Mutating a minibinder against a syndetin C-terminal domain-containing protein

The target was a syndetin C-terminal domain-containing protein from flowering plants (Mesangiospermae), possibly a single domain of it. Its site was a mostly helical surface, rich in hydrophobic side chains with a few polar ones among them.

Target sequence: MWMQHACQIQDLLLEYGLEIVAETLIEGLSHVRRCTDEGRALMSLDLQVLINGLQHFVSINVKPKLQTVETFVKAYYLPETEYVHWARSHPEYSKTQVIGLVNLVAMTKSWKRKIRLEVLEKIEASVI

Starting binder, 63 residues in three helices: MRRARALIEIEIRARDFLRRYFGGPDDDEEVRRVFARANPKLREILRVALEPEDFAAQSRLLQ

Modelled complex:
Amino acid sequence: MWMQHACQIQDLLLEYGLEIVAETLIEGLSHVRRCTDEGRALMSLDLQVLINGLQHFVSINVKPKLQTVETFVKAYYLPETEYVHWARSHPEYSKTQVIGLVNLVAMTKSWKRKIRLEVLEKIEASVI
Amino acid sequence: MRRARALIEIEIRARDFLRRYFGGPDDDEEVRRVFARANPKLREILRVALEPEDFAAQSRLLQ
């Protein structure tokens, strides 16, 4: 009885720690300046390796706590026309984080300058 | 105990993951800057995990 309550609190502390780490990973990934499609695929696999490895150390389910990181990594592959809607649908990411991702993708995939500026302008405006 | 060790491992592995995508010596500093905001919170969580009898601290942190 007492042991079960202590275990529940310790698991809540782990969940909170994972949430902080997830937020921190997203912030860091929004600073990445160079990537290829192959490099992003490797990053996605590396993230699964991280999740699976961490799972060995904890009783709580790790994957749901890092889902926001997975979603951010996979958003690299969105068509250029979907980023404005995606940004509005995902309030968990800050304006600067989404702008960082779009700048990376636009440069890597050589978006036309007009399209890049239009998408960035709409994302900056929608945070208003 | 075991959960405190897990928290340390979570941070170490997360830092290592992120470092792979910055590259170079300047990117180690970038990882440190990114984690600088997280470090006080992670340290507080670790401290509270190591002090299971501090119910007031647990309550404040998990609100």

All structures and binding outcomes here were computed, with nothing measured at the bench. Each round mutated the working design, the best so far, and was compared with it.

Round 1 tried L18R and D27M; predicted binding dropped sharply. Binder L18, in helix 1, had rested against target G28 and L29, while D27 in helix 2 had no steady contact. The variant could not be placed confidently. A charge on that nonpolar patch was a plausible cause, though the mutations were not separated.

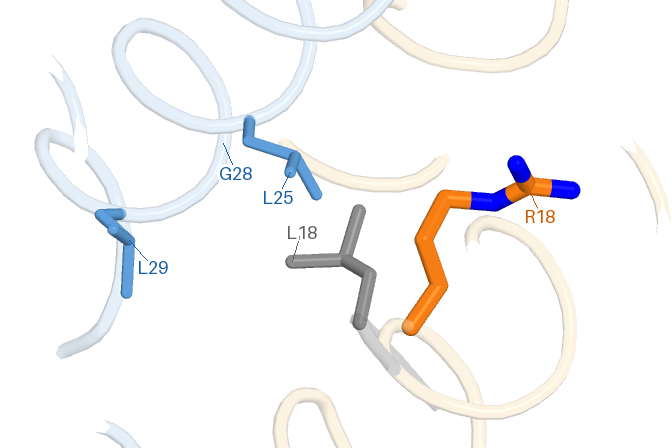
L18R near target L25, G28 and L29, with the old side chain gray, the new one orange and target residues blue. Each close-up shows one of several predicted models, with close polar atoms joined by dashes; the text goes by what most predictions agree on, which may be fewer bonds.

In round 2, F22W with L61E was strongly unfavorable for modelled binding. In the binder's first loop, tryptophan kept phenylalanine's contacts with target G28 and H31 but lost V32. In helix 3, glutamate gave up leucine's hold on target L13 and Y16. Either the larger ring or the charge on a hydrophobic surface could have been responsible.

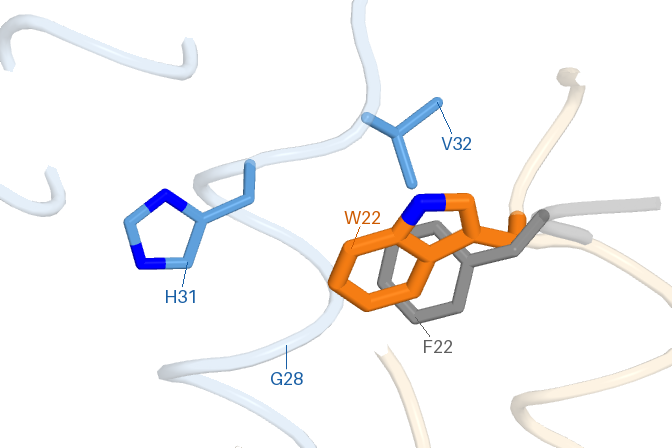
F22W with target G28, H31 and V32.

Engineered into the working design in round 3, L18F and Y21R greatly loosened predicted binding. Binder F18 lost leucine's contacts with target G28 and L29. At the end of helix 1, R21 formed a salt bridge with target D46, replacing tyrosine's hydrogen bonds to D46 and the M43 backbone. Binder F17 also lost target L29 and M43, so the new charge pair apparently could not offset poorer packing.

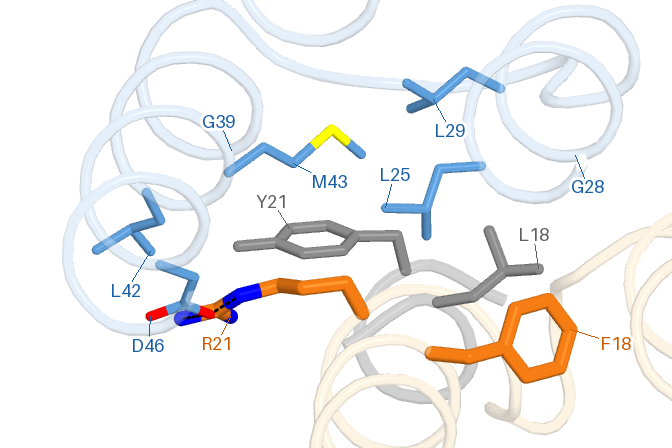
L18F and Y21R with target G28, L29, M43 and D46.

In round 4, the computed affinity conferred by Y21H and F22Q exceeded that of the working design. Binder H21 still lay against target M43 and hydrogen-bonded to D46, though the bond to the M43 backbone was gone. Binder Q22 traded phenylalanine's contacts with target G28, H31 and V32 for a hydrogen bond to the G28 backbone. Smaller polar side chains may have suited this edge, but neither mutation could be credited alone. Both were carried forward.

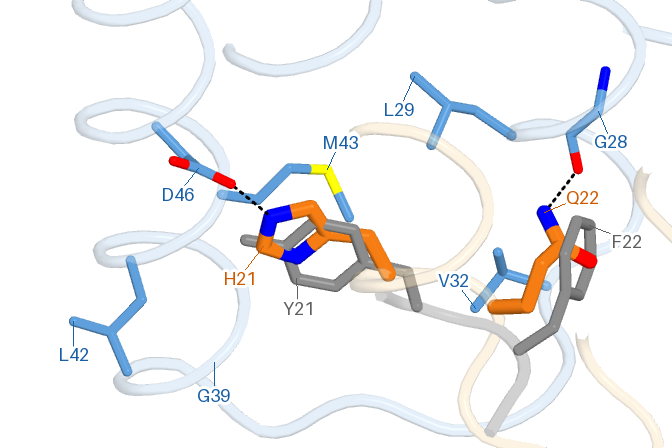
Y21H and F22Q with target G28, V32, M43 and D46.

Note on M1S, round 5: predicted binding stayed about level. The binder's first residue had no steady contact as methionine and only grazed target Q10 as serine, so it probably contributed little. The working design kept M1.

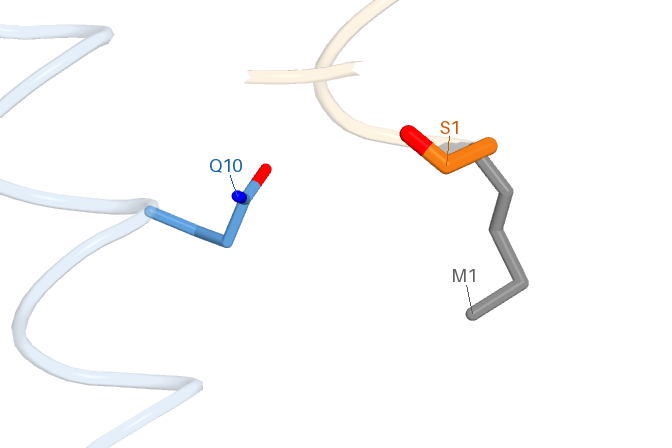
M1S beside target Q10.

Round 6 tried Q22E and V48L; binding fell, per the model. Binder E22 lost the hydrogen bond to the target G28 backbone, as expected of a carboxylate, which cannot donate one. In helix 2, L48 touched target L13 just as valine had, but helix 3 lost contacts with target I9 and Y16. Either change might have explained the decline.

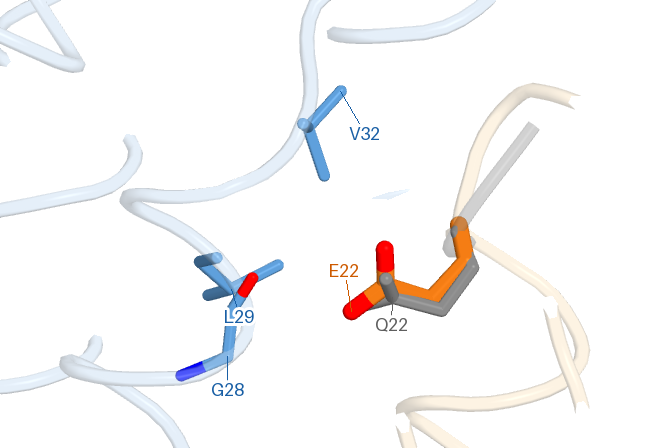
Q22E near target G28, L29 and V32.

F17H, in round 7, was predicted to be highly unfavorable for binding. Binder F17, in helix 1, had sat among target L29, M43, D46, L47 and L50, and with histidine no reliable pose emerged. This largely hydrophobic pocket seemed to need a nonpolar ring, which the smaller, polar imidazole could not supply.

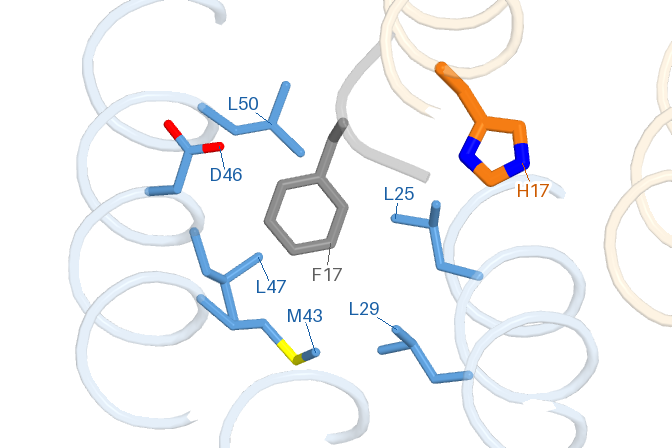
F17H, laid onto the earlier design's pose, among target L25, L29, M43, D46, L47 and L50.

Introduced in round 8, L62A loosened modelled binding. Binder L62, near the end of helix 3, had covered target I9, L12 and L13, and alanine reached none of them steadily. Binder Q58 and L61 also lost target I9 and Y16, suggesting that this leucine helped hold the whole helix against the target.

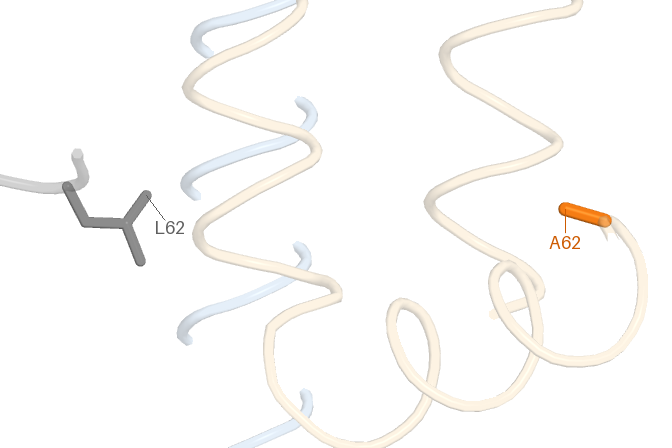
L62A, with the old binder laid onto the new pose and no target residue close enough to draw.

In round 9, the predicted affinity with H21N roughly equalled that of the working design. Asparagine kept histidine's contact with target M43 and its hydrogen bond to D46, while packing less against D46. A compact hydrogen-bond donor appeared sufficient here, with or without a ring. H21 was retained.

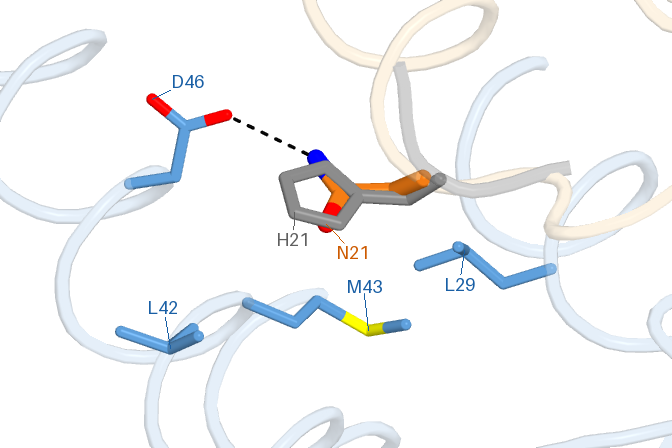
H21N with target L29, L42, M43 and D46.

Note on L7P and F35R, round 10: computed binding went down steeply. Binder L7 in helix 1 had touched target L14, and F35 in helix 2 had touched target T24. Neither replacement made steady contact. Proline lacks the backbone NH that a helix needs, and arginine put a charge where a nonpolar ring had been, so both were plausible causes.

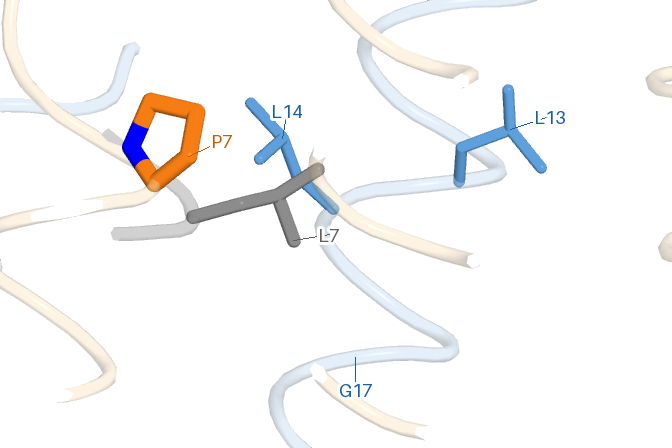
L7P near target L13, L14 and G17.

Round 11 tried R3K and V48G; modelled binding dropped. Early in helix 1, lysine reproduced arginine's contacts with target Q10 and L14 and its salt bridge to D11. Binder G48 only brushed target L13, and helix 3 lost contacts with target I9 and Y16. That pointed, without proof, to glycine, which removes a side chain and tends to destabilize helices.

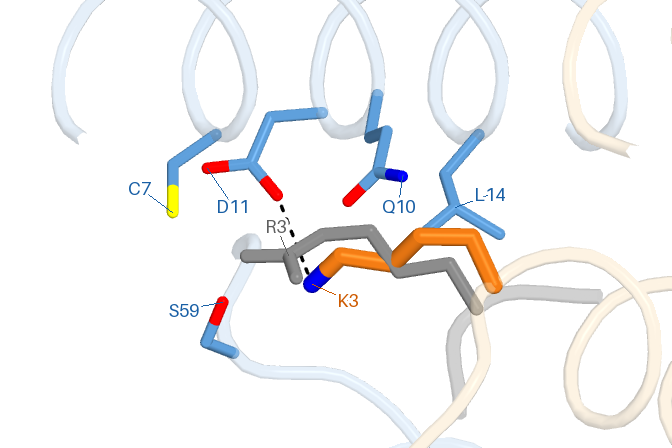
R3K with target C7, Q10, D11 and L14.

In round 12, I10L with L42Q was very unfavorable for predicted binding. Binder I10 in helix 1 had contacted target L18, V21 and L54, while binder L42 in helix 2 had met target I20 and V21. The model found no dependable placement for the variant. A differently branched side chain, an amide in a hydrophobic center, or both may have spoiled the fit around target V21.

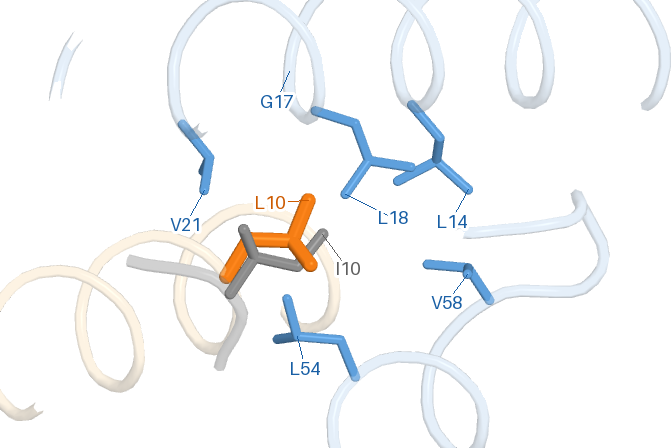
I10L among target L14, L18, V21 and L54.

Built into the working design in round 13, R3N and E9K roughly preserved predicted binding. Binder N3 lost the salt bridge to target D11 but hydrogen-bonded to the Q10 backbone and still touched Q10 and L14. Binder K9, also in helix 1, lay against target F57 as glutamate had, presumably through its aliphatic stem. Neither original charge looked essential, although the effects could have cancelled. The pair was not kept.

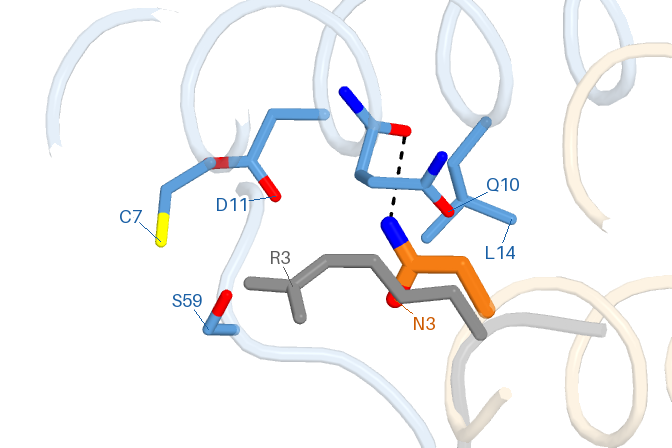
R3N with target C7, Q10, D11 and L14.

In round 14, the modelled affinity conferred by A14V trailed the working design's by a wide margin. Binder A14, midway along helix 1, had touched target L25, and valine reached both L25 and V21. However, binder I10 lost target L18 and V21, and binder F35 lost target T24. The extra bulk probably acted as a wedge in a space suited to a methyl group.

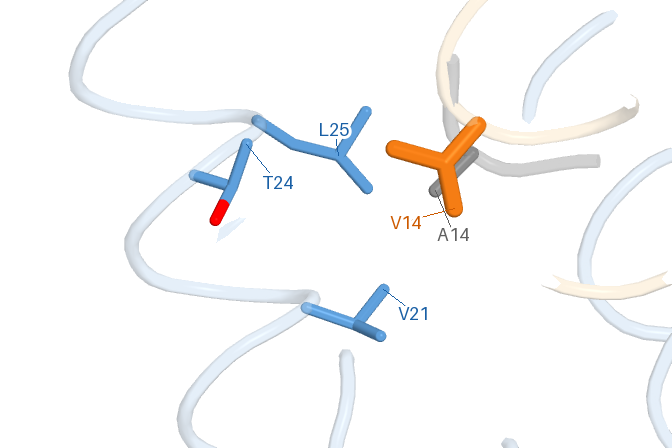
A14V against target V21, T24 and L25.

Note on F17Q and R33A, round 15: predicted binding fell heavily. Binder R33, in helix 2, had no steady target contact, whereas F17 had filled the pocket lined by target L29, M43, L47 and L50. As with histidine at position 17, the complex could not be modelled confidently. Polarity in that pocket was the likelier cause, though R33A was never tested alone.

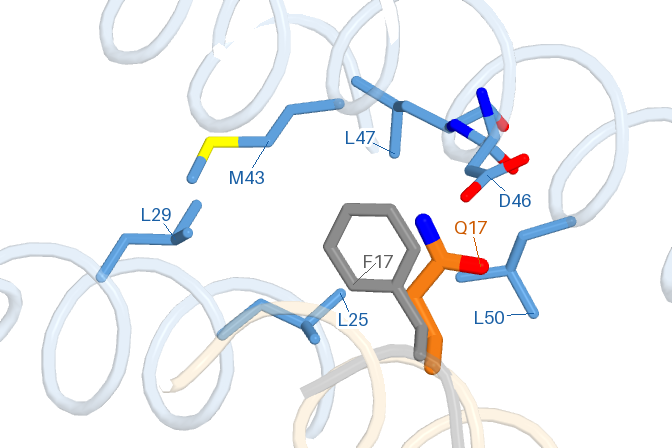
F17Q among target L25, L29, M43, D46, L47 and L50.

Round 16 tried Q58E and L61A; computed binding declined. These helix 3 residues had touched target I9 and Y16 respectively, and neither replacement kept a steady contact. Binder L62 also lost target I9 and L12, and V48 lost target L13. As in round 8, the helix seemed to need its full set of side chains to stay seated.

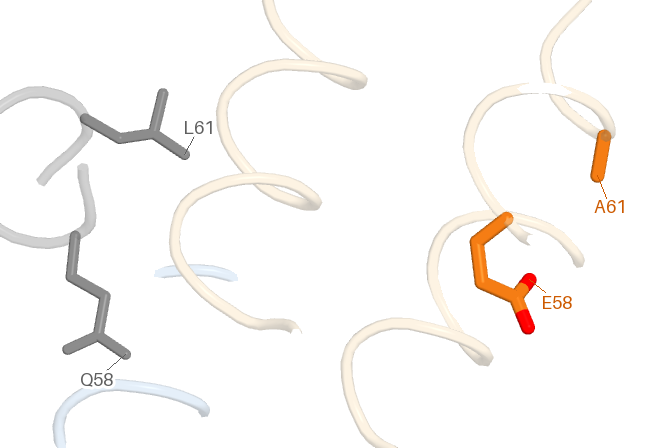
Q58E and L61A, with the old binder laid onto the new pose and no target residue close enough to draw.

A49L, in round 17, was favorable for predicted binding. At the end of helix 2, alanine had offered only a backbone hydrogen bond to target Q10. Leucine kept it and added packing against target Q10 and L13. Binder V48 lost target L13 and L62 lost target I9, but helix 1 gained contacts with target C7, L14 and G17. The larger side chain probably covered hydrophobic surface that alanine could not reach. It was carried forward.

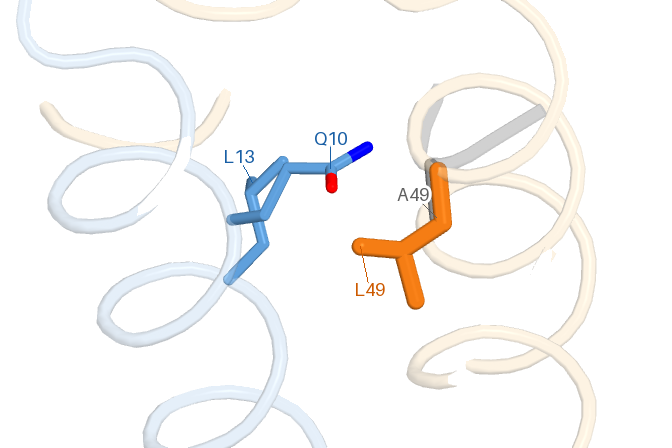
A49L with target Q10 and L13.

The best design overall combined Y21H, F22Q and A49L. Its predicted binding was far better than the starting binder's, and its interface was modelled with confidence, although Q22 no longer showed a steady target contact.

Final sequence: MRRARALIEIEIRARDFLRRHQGGPDDDEEVRRVFARANPKLREILRVLLEPEDFAAQSRLLQ

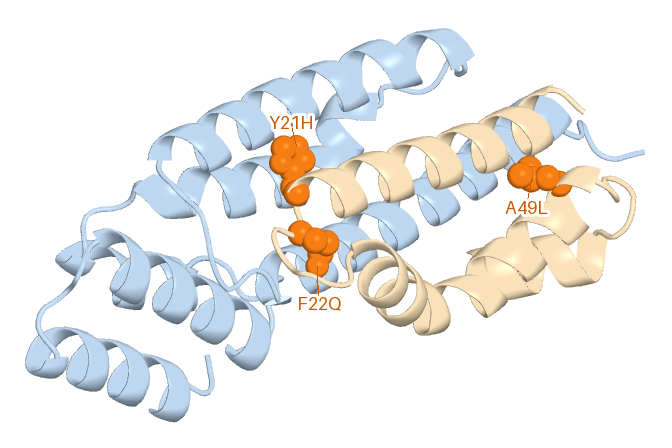
The final complex, target pale blue and binder pale orange, with side chains that differ from the start as orange spheres.

For this target, the predictions favored a closely fitted hydrophobic core, with phenylalanine at binder position 17 in the pocket of target L29, M43, L47 and L50, and a small alanine at 14 against target L25. Binder L7, I10, L18, F35 and L42 looked worth keeping, though each was changed only alongside another mutation. Around target L12, L13 and Y16, the predictions favored leucines at binder 49 and 62, and probably 61. At the polar edge, they favored a compact donor to target D46 at binder 21, histidine or asparagine, with glutamine at 22 on less certain evidence. Binder positions 1, 3 and 9 appeared tolerant. The changes to avoid, by these predictions, were polar or charged side chains on the hydrophobic patches, extra bulk at 14, shortened leucines in helix 3, and probably proline or glycine within the contacting helices.